Q: The target is a putative N-acetylmannosaminyltransferase from Alphaproteobacteria.

Target sequence: MQQAASRITFFGTPVDLLDREQTLARAQQAMDSGQPLRHTALNVAKLIKLEGDELLAEDVRGSDLVGIDGMGIVLGLKLFGVDKAERVAGVDLFLDVLALCARTGRRPYILGARQDVLERAMAEAMQRNPGLEFAGARNGYYGPDDVPQIVADIRVSGADCLFVAMPTPRKERFLNAHARDLGVPFIMGVGGSVDVLAGHVSRAPRWMQRNGLEWFHRMVKEPRKMFWRYASTNAAYAWLLLKTKLSGRNPLERY

Starting minibinder sequence: EISEEDHNEKEFLFNYKMDDAMQKALPKVEKEFKEEGGSFSNPKDFALMLSILMGLGYKDVAKQ

Backbone model:
Amino acid sequence: MQQAASRITFFGTPVDLLDREQTLARAQQAMDSGQPLRHTALNVAKLIKLEGDELLAEDVRGSDLVGIDGMGIVLGLKLFGVDKAERVAGVDLFLDVLALCARTGRRPYILGARQDVLERAMAEAMQRNPGLEFAGARNGYYGPDDVPQIVADIRVSGADCLFVAMPTPRKERFLNAHARDLGVPFIMGVGGSVDVLAGHVSRAPRWMQRNGLEWFHRMVKEPRKMFWRYASTNAAYAWLLLKTKLSGRNPLERY
Amino acid sequence: EISEEDHNEKEFLFNYKMDDAMQKALPKVEKEFKEEGGSFSNPKDFALMLSILMGLGYKDVAKQ
């Protein structure tokens, strides 16, 4: 029996070693054939949480592609001899699929984000990609009673792909429960990628409204705070990697 | 007025930019490391490489 050459196991988790172009080709193939493809992105934070979080574990098991989104995954794989892993950031793939949709006449649907963010992101997407048309959009501010209508709206829209721009665990809960019922060929959890696209268009601040110096002070402080959060997550992961390496265990082996 | 969602958006963007900067820096760092006899499979060398990449990534992101 031969496994696909691109798929490996890392700490019990499937990881697909596709580069950016190969990943985009898989998305196109799904939309062209109508055969469903669910993509999820793996970063350090998700990998660490998988052992204790059944929703995240189910998301990975229910996904047809597990892409590498975090550099920690790339570097961890190198530590254990997998040298050809490539990060395909969810943001970059999101933008690539939007461009692909424009070139091929495919229509995406976006579920999630605040309404103003969603509108700005769609406007920016259409400006960058002349001819792009969305099958629909829905902000992420809804209750459980709204879910049946949201599912029905996506299904009726005829969307070729769906981007779910909601945070964990809402994204996983929605996709685990409904991905099979949506009738959408390509499904991708994108988290904050919509916010990144929207931020490209608009950051004309009203930062002078109350305290100009307060804005400046916060801007300087926040990168250091965010770095320490980033570093602390990577430190826990680095400890796991080093402990595993020194013990002689092979995280690439299947369980 | 900054909401919890605005903080989450900034953190997502920061993390994306950090990973992006590290990804872009990796080929040069890897080449220099290997030319000096380093190995990514060696725990000491790995830790050093990770520290260098995170430092370069932060320097790049902080300039933005």

A: All structures and binding outcomes here are computed predictions, with no experimental measurement behind them.

Q: With the starting binder as the template, what does Asp20Thr in its first helix do?

A: It is favored by the calculation. The binder's Asp20 sits close to the target's Asp92, putting negative charges side by side. Threonine is neutral and forms a hydrogen bond to the target's Arg87, so the gain plausibly comes from trading repulsion for a polar contact. Elsewhere, the binder's Phe40 comes to rest against the target's Leu75. This mutant becomes the template.

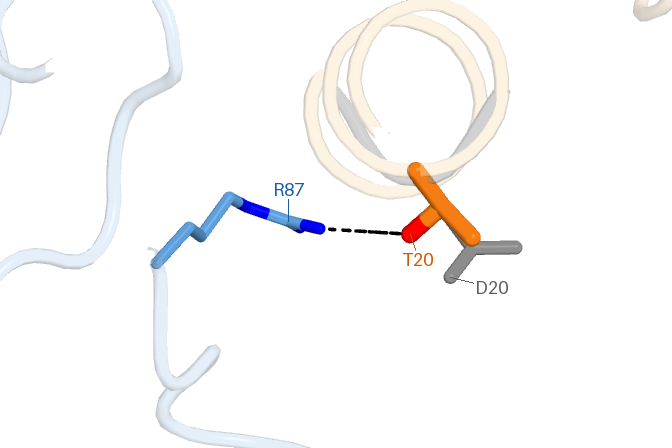
Asp20Thr beside the target's Arg87, with the old side chain in gray, the new one in orange and the target in blue. In every panel, a dashed line is a polar contact in that particular model; the text goes by what most predictions agree on, which may be fewer bonds.

Q: What about Asp19Tyr in the first helix, together with Tyr58Phe in the second?

A: The calculation strongly disfavors the pair, and the template stays. The binder's Asp19 nestles among the target's Gly70, Met71, Arg87 and Tyr230, hydrogen bonding to the Met71 backbone and to Tyr230. The binder's Tyr58 lies against the target's Pro223 and Phe227. The mutant cannot be placed reliably, so its contacts are unknown. A tyrosine may be too large for the aspartate's niche, though the effects of the substitutions cannot be separated.

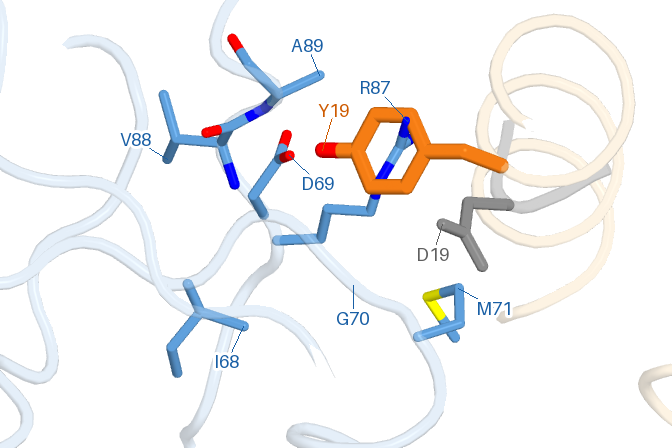
Asp19Tyr laid onto the template's pose, near the target's Gly70, Met71 and Arg87.

Q: How does Glu11Met, in the first helix, fare?

A: It comes out about level with the template and is not kept. Glutamate forms a salt bridge with the target's Arg229, whereas methionine leans on that arginine and on neighboring Met226. A few other contacts fade, including the hydrogen bond from the binder's Asp19 to the target's Met71 backbone. The new packing may roughly offset these losses.

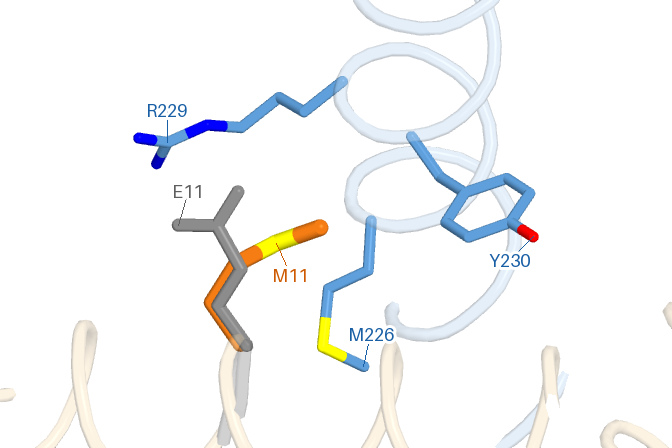
Glu11Met with the target's Met226, Arg229 and Tyr230.

Q: And Phe14Ser with Met54Phe, one in each helix?

A: This mutant is heavily disfavored and is set aside. In the template, Phe14 covers the target's Met226, Phe227 and Tyr230, while Met54 meets the same patch at Phe227, Tyr230 and Ala231. No dependable arrangement emerges for the mutant. Serine would give up much nonpolar surface, and a rigid ring might not fit where flexible methionine does, so either could be responsible.

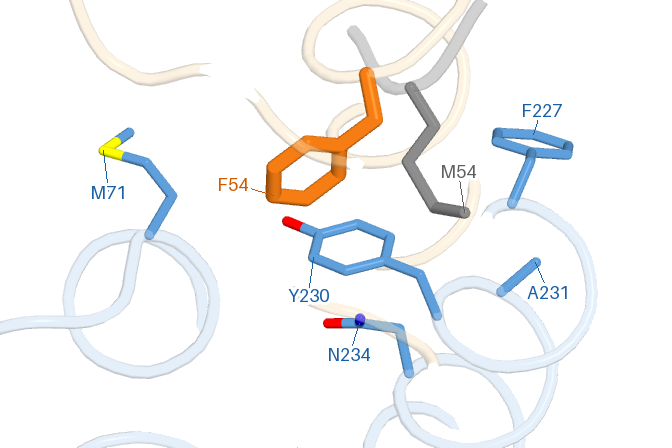
Met54Phe superimposed on the template's pose, with the target's Phe227, Tyr230, Ala231 and Asn234.

Q: What happens with Tyr16Arg in the first helix and Phe40His in the loop?

A: The calculation disfavors them, so neither is kept. The binder's Tyr16 lies across the target's Ala89, Val91 and Asp92, hydrogen bonding to Asp92 and, through its own backbone, to Arg87. Arginine replaces all this with a hydrogen bond to the target's Ser193. In the loop, histidine retains the contact with the target's Lys78 but not Leu75. Other contacts shift in both directions. Losing the tyrosine's close fit is a likely cost, though it is not tested alone.

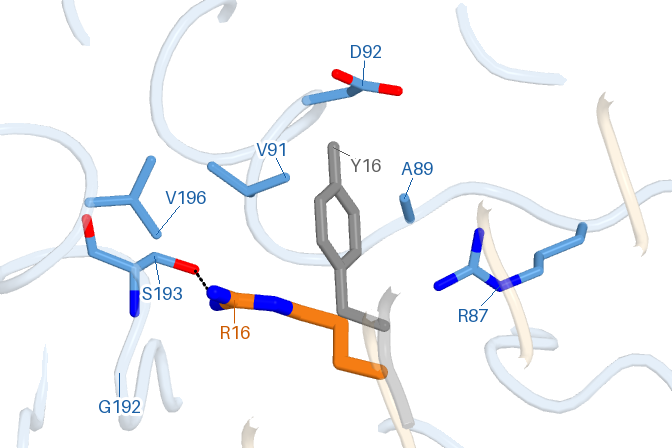
Tyr16Arg among the target's Arg87, Ala89, Val91, Asp92 and Ser193.

Q: How about Met18Val in the first helix plus Pro43Met in the second?

A: That combination is disfavored by a wide margin, and the template stands. The binder's Met18 reaches the target's Phe227 and Tyr230, while the shorter valine makes no lasting contact. The binder's Phe14 also loses Phe227, and its Asp19 loses Tyr230. At position 43, methionine settles against the target's Leu79, Leu242 and Lys245, which proline only grazes. That apparently cannot make up for a loosened hold on the aromatic patch.

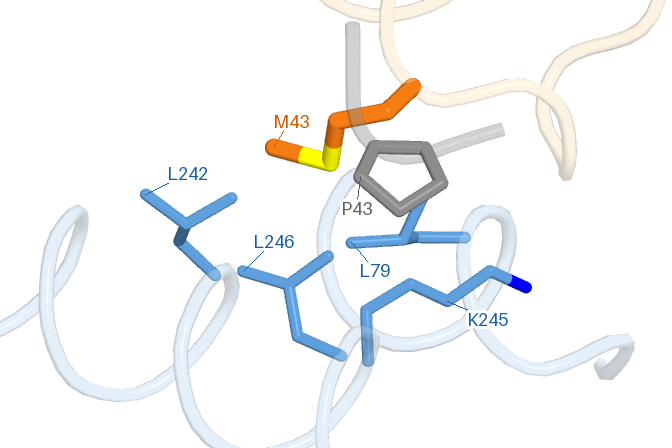
Pro43Met with the target's Leu79, Leu242, Lys245 and Leu246.

Q: What do Lys10Tyr in the first helix and Ser41Asn in the loop do?

A: The calculation has no real preference, so the template is unchanged. The binder's Lys10 only brushes the target's Val201 and Met226, and tyrosine finds no stable partner. Asparagine preserves the hydrogen bond from the loop's backbone to the target's Lys245 and adds contact with its Leu79. The main interactions seem largely undisturbed.

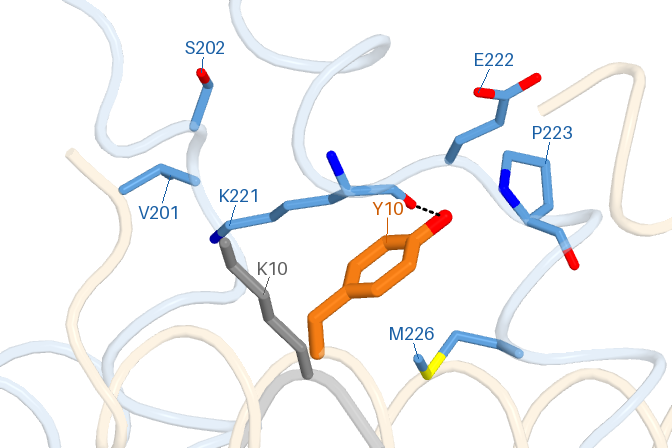
Lys10Tyr near the target's Val201, Glu222 and Met226.

Q: And Phe12His in the first helix, with Asn42Tyr in the loop?

A: The pair is neither favored nor disfavored, and is not carried forward. The binder's Phe12 sits on the target's Val91, Gly192, Ser193 and Val196, of which histidine keeps only Gly192. Position 42 hardly reaches the target's Leu79 with either side chain, and the binder's Met54 slips off the target's Phe227. The contacts do not explain why this lost packing costs so little.

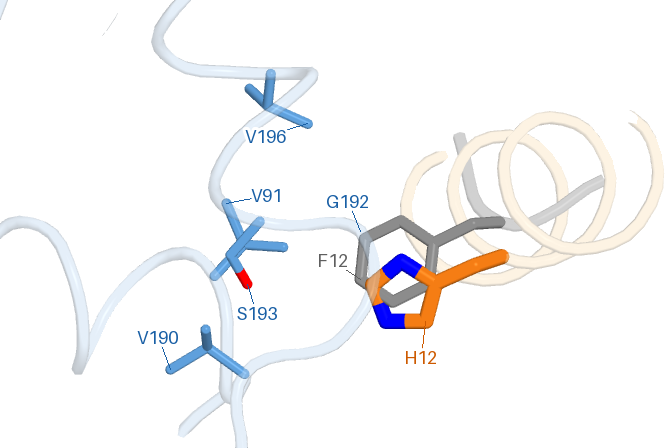
Phe12His with the target's Val91, Gly192, Ser193 and Val196.

Q: What comes of Ser41Thr in the loop and Leu50Phe in the second helix?

A: The calculation favors this mutant, which becomes the template with Thr20 still in place. The binder's Leu50 only skims the target's Leu75 and Ala238, whereas phenylalanine presses against them and against Asn234. Threonine makes the same backbone hydrogen bond to the target's Lys245 as serine. The larger ring probably fills spare room between the target's helices, although a contribution from threonine cannot be excluded.

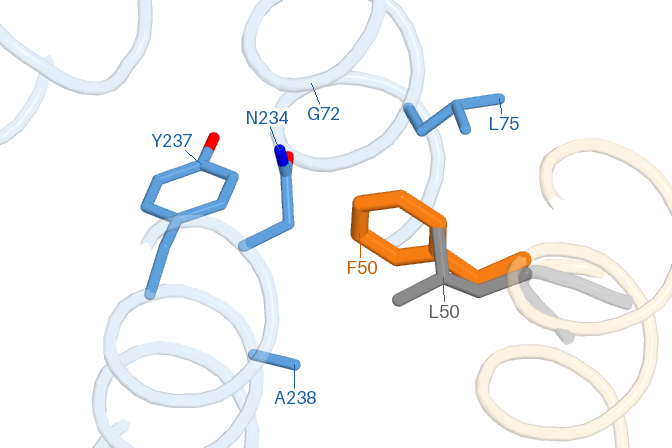
Leu50Phe among the target's Leu75, Asn234, Tyr237 and Ala238.

Q: How does the template respond to Asp19Val in the first helix and Thr41Ile in the loop?

A: The result is strongly disfavored, and both are dropped. The prediction gives no trustworthy placement from which to read new contacts. Valine's branched, nonpolar side chain cannot reproduce the aspartate's hydrogen bonds to the target's Met71 backbone and Tyr230, which is a plausible cause. Isoleucine could also disturb the loop where it meets the target's Lys245.

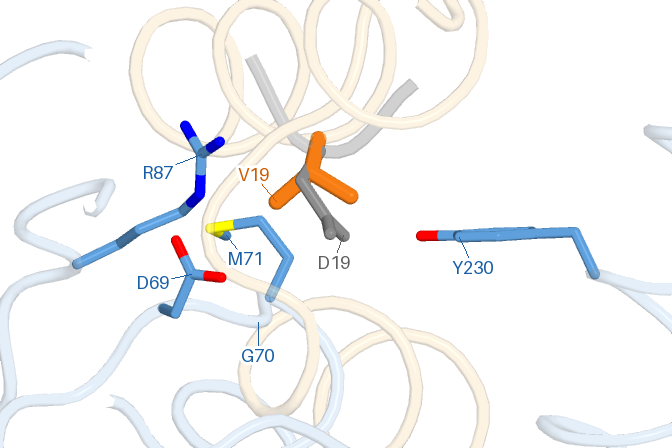
Asp19Val laid onto the template's pose, beside the target's Gly70, Met71, Arg87 and Tyr230.

Q: What about Glu5Lys and Thr20Ile, both in the first helix?

A: Together they are sharply disfavored, leaving the template as it is. Lysine keeps the glutamate's hydrogen bond to the target's Tyr141 and also lies against that residue. Isoleucine, lacking a hydroxyl, loses the threonine's hydrogen bond to the target's Arg87. The binder's Tyr16 also lets go of the target's Arg87 and Ala89, and Leu13 parts from the target's Val196, despite some new packing elsewhere. Disruption around Arg87 may be the cost, but a positive charge near the target's Arg114 could matter too.

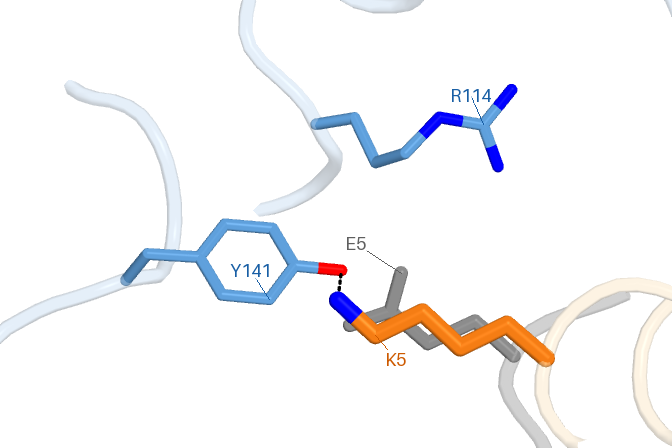
Glu5Lys with the target's Arg114 and Tyr141.

Q: And Met22Phe on its own, in the first helix?

A: It is disfavored by the calculation, so methionine stays. The binder's Met22 spans the target's Met71 and Tyr230. Phenylalanine keeps Met71 but exchanges Tyr230 for the target's Leu75. Both side chains are hydrophobic, which suggests that shape matters here, with the flexible chain reaching Tyr230 where the ring does not.

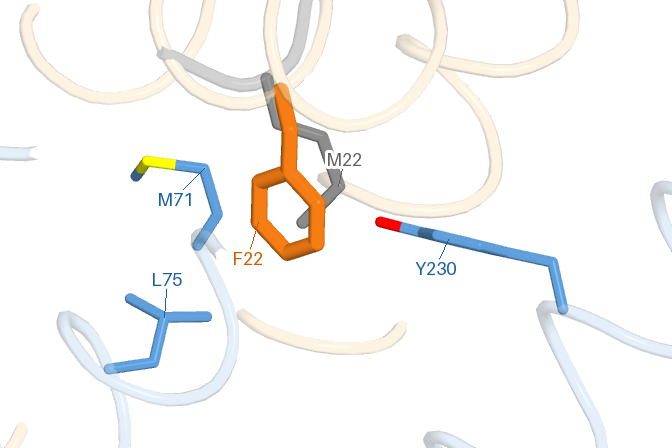
Met22Phe beside the target's Met71, Leu75 and Tyr230.

Q: What is the effect of Asp19Asn in the first helix with Phe50Tyr in the second?

A: The calculation rates them about even with the template, which is retained. Asparagine keeps the hydrogen bonds to the target's Met71 backbone and Tyr230, giving up only the contact with Gly70. Tyrosine preserves the phenylalanine's packing, reaches the target's Tyr237 and hydrogen bonds to its Asn234. Unless the substitutions offset each other, size and hydrogen bonding seem to matter more than charge at position 19.

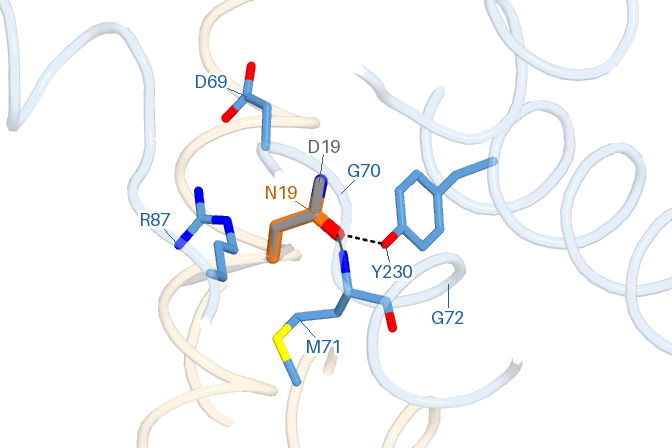
Asp19Asn among the target's Gly70, Met71, Arg87 and Tyr230.

Q: What if Phe12His in the first helix is paired with Thr41His in the loop?

A: This pairing is disfavored and is not adopted. The binder's His12 again touches only the target's Gly192. Its His41 loses the backbone hydrogen bond to the target's Lys245 and bonds to the backbone of the target's Lys78 instead. The salt bridge from the binder's Lys34 to the target's Asp83 also disappears. Since Phe12His is tolerated alongside Asn42Tyr, the altered loop is a reasonable suspect, but the templates differ, so this remains uncertain.

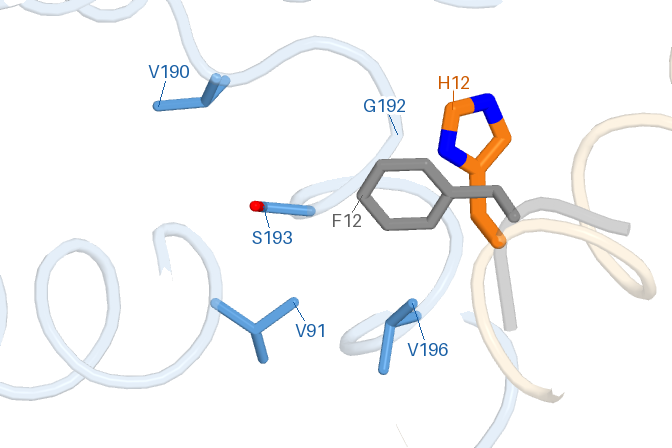
Phe12His near the target's Val91, Val190, Gly192 and Val196.

Q: How do Gly38Lys and Phe40Pro, both in the loop, fare?

A: They are favored by the calculation and join the template. Neither glycine nor lysine at position 38 makes a persistent contact with the target. Proline rests on the target's Lys78 just as phenylalanine does, and the binder's Lys34 loses its salt bridge to the target's Asp83. The contacts therefore do not account for the gain. Removing a glycine and adding a proline might stiffen the loop, but that is conjecture.

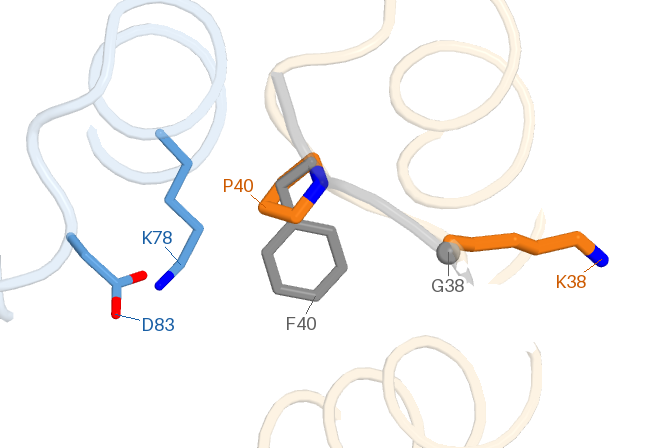
Phe40Pro and Gly38Lys with the target's Lys78 and Asp83.

Q: Which design is best overall?

A: It is this last template, carrying Asp20Thr, Gly38Lys, Phe40Pro, Ser41Thr and Leu50Phe. The calculation strongly favors it over the starting binder and predicts its interface with confidence.

Final sequence: EISEEDHNEKEFLFNYKMDTAMQKALPKVEKEFKEEGKSPTNPKDFALMFSILMGLGYKDVAKQ

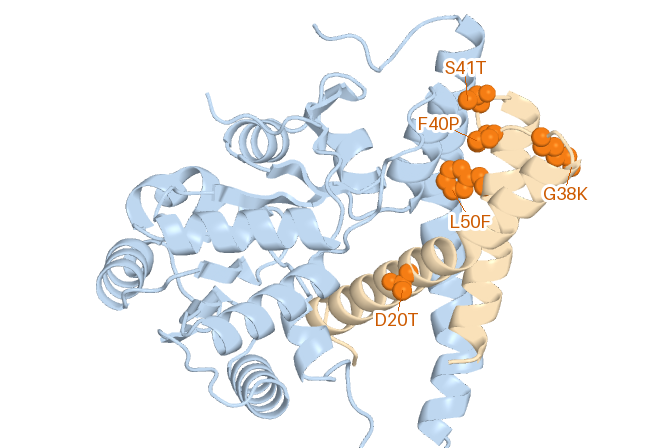
The whole final complex, with the target in pale blue, the binder in pale orange and the side chains that differ from the start as orange spheres.

Q: What does this target want from a binder?

A: The predictions favor a first helix with small polar side chains facing the target's Met71 and Arg87. That means aspartate or probably asparagine at binder position 19, and a neutral hydrogen bonding residue such as threonine at 20. Around them, the binder's Phe14, Met18 and Met22 supply hydrophobic cover for the target's Phe227 and Tyr230 patch, while its Tyr16 offers a ring and a hydrogen bond to the target's Asp92.

On the second helix, the favored designs have an aromatic ring at position 50, against the target's Leu75 and Ala238, and keep methionine at 54. The preferred loop combines Lys38 and Pro40 with a Thr41 whose backbone reaches the target's Lys245. Binder positions 10, 11 and 42 appear more forgiving.

The predictions argue against a negative charge at binder position 20 and phenylalanine at 22. With less certainty, because the evidence comes from paired substitutions, they also argue against bulky or nonpolar residues at 19, isoleucine at 20, arginine at 16 and shorter side chains at 14 or 18.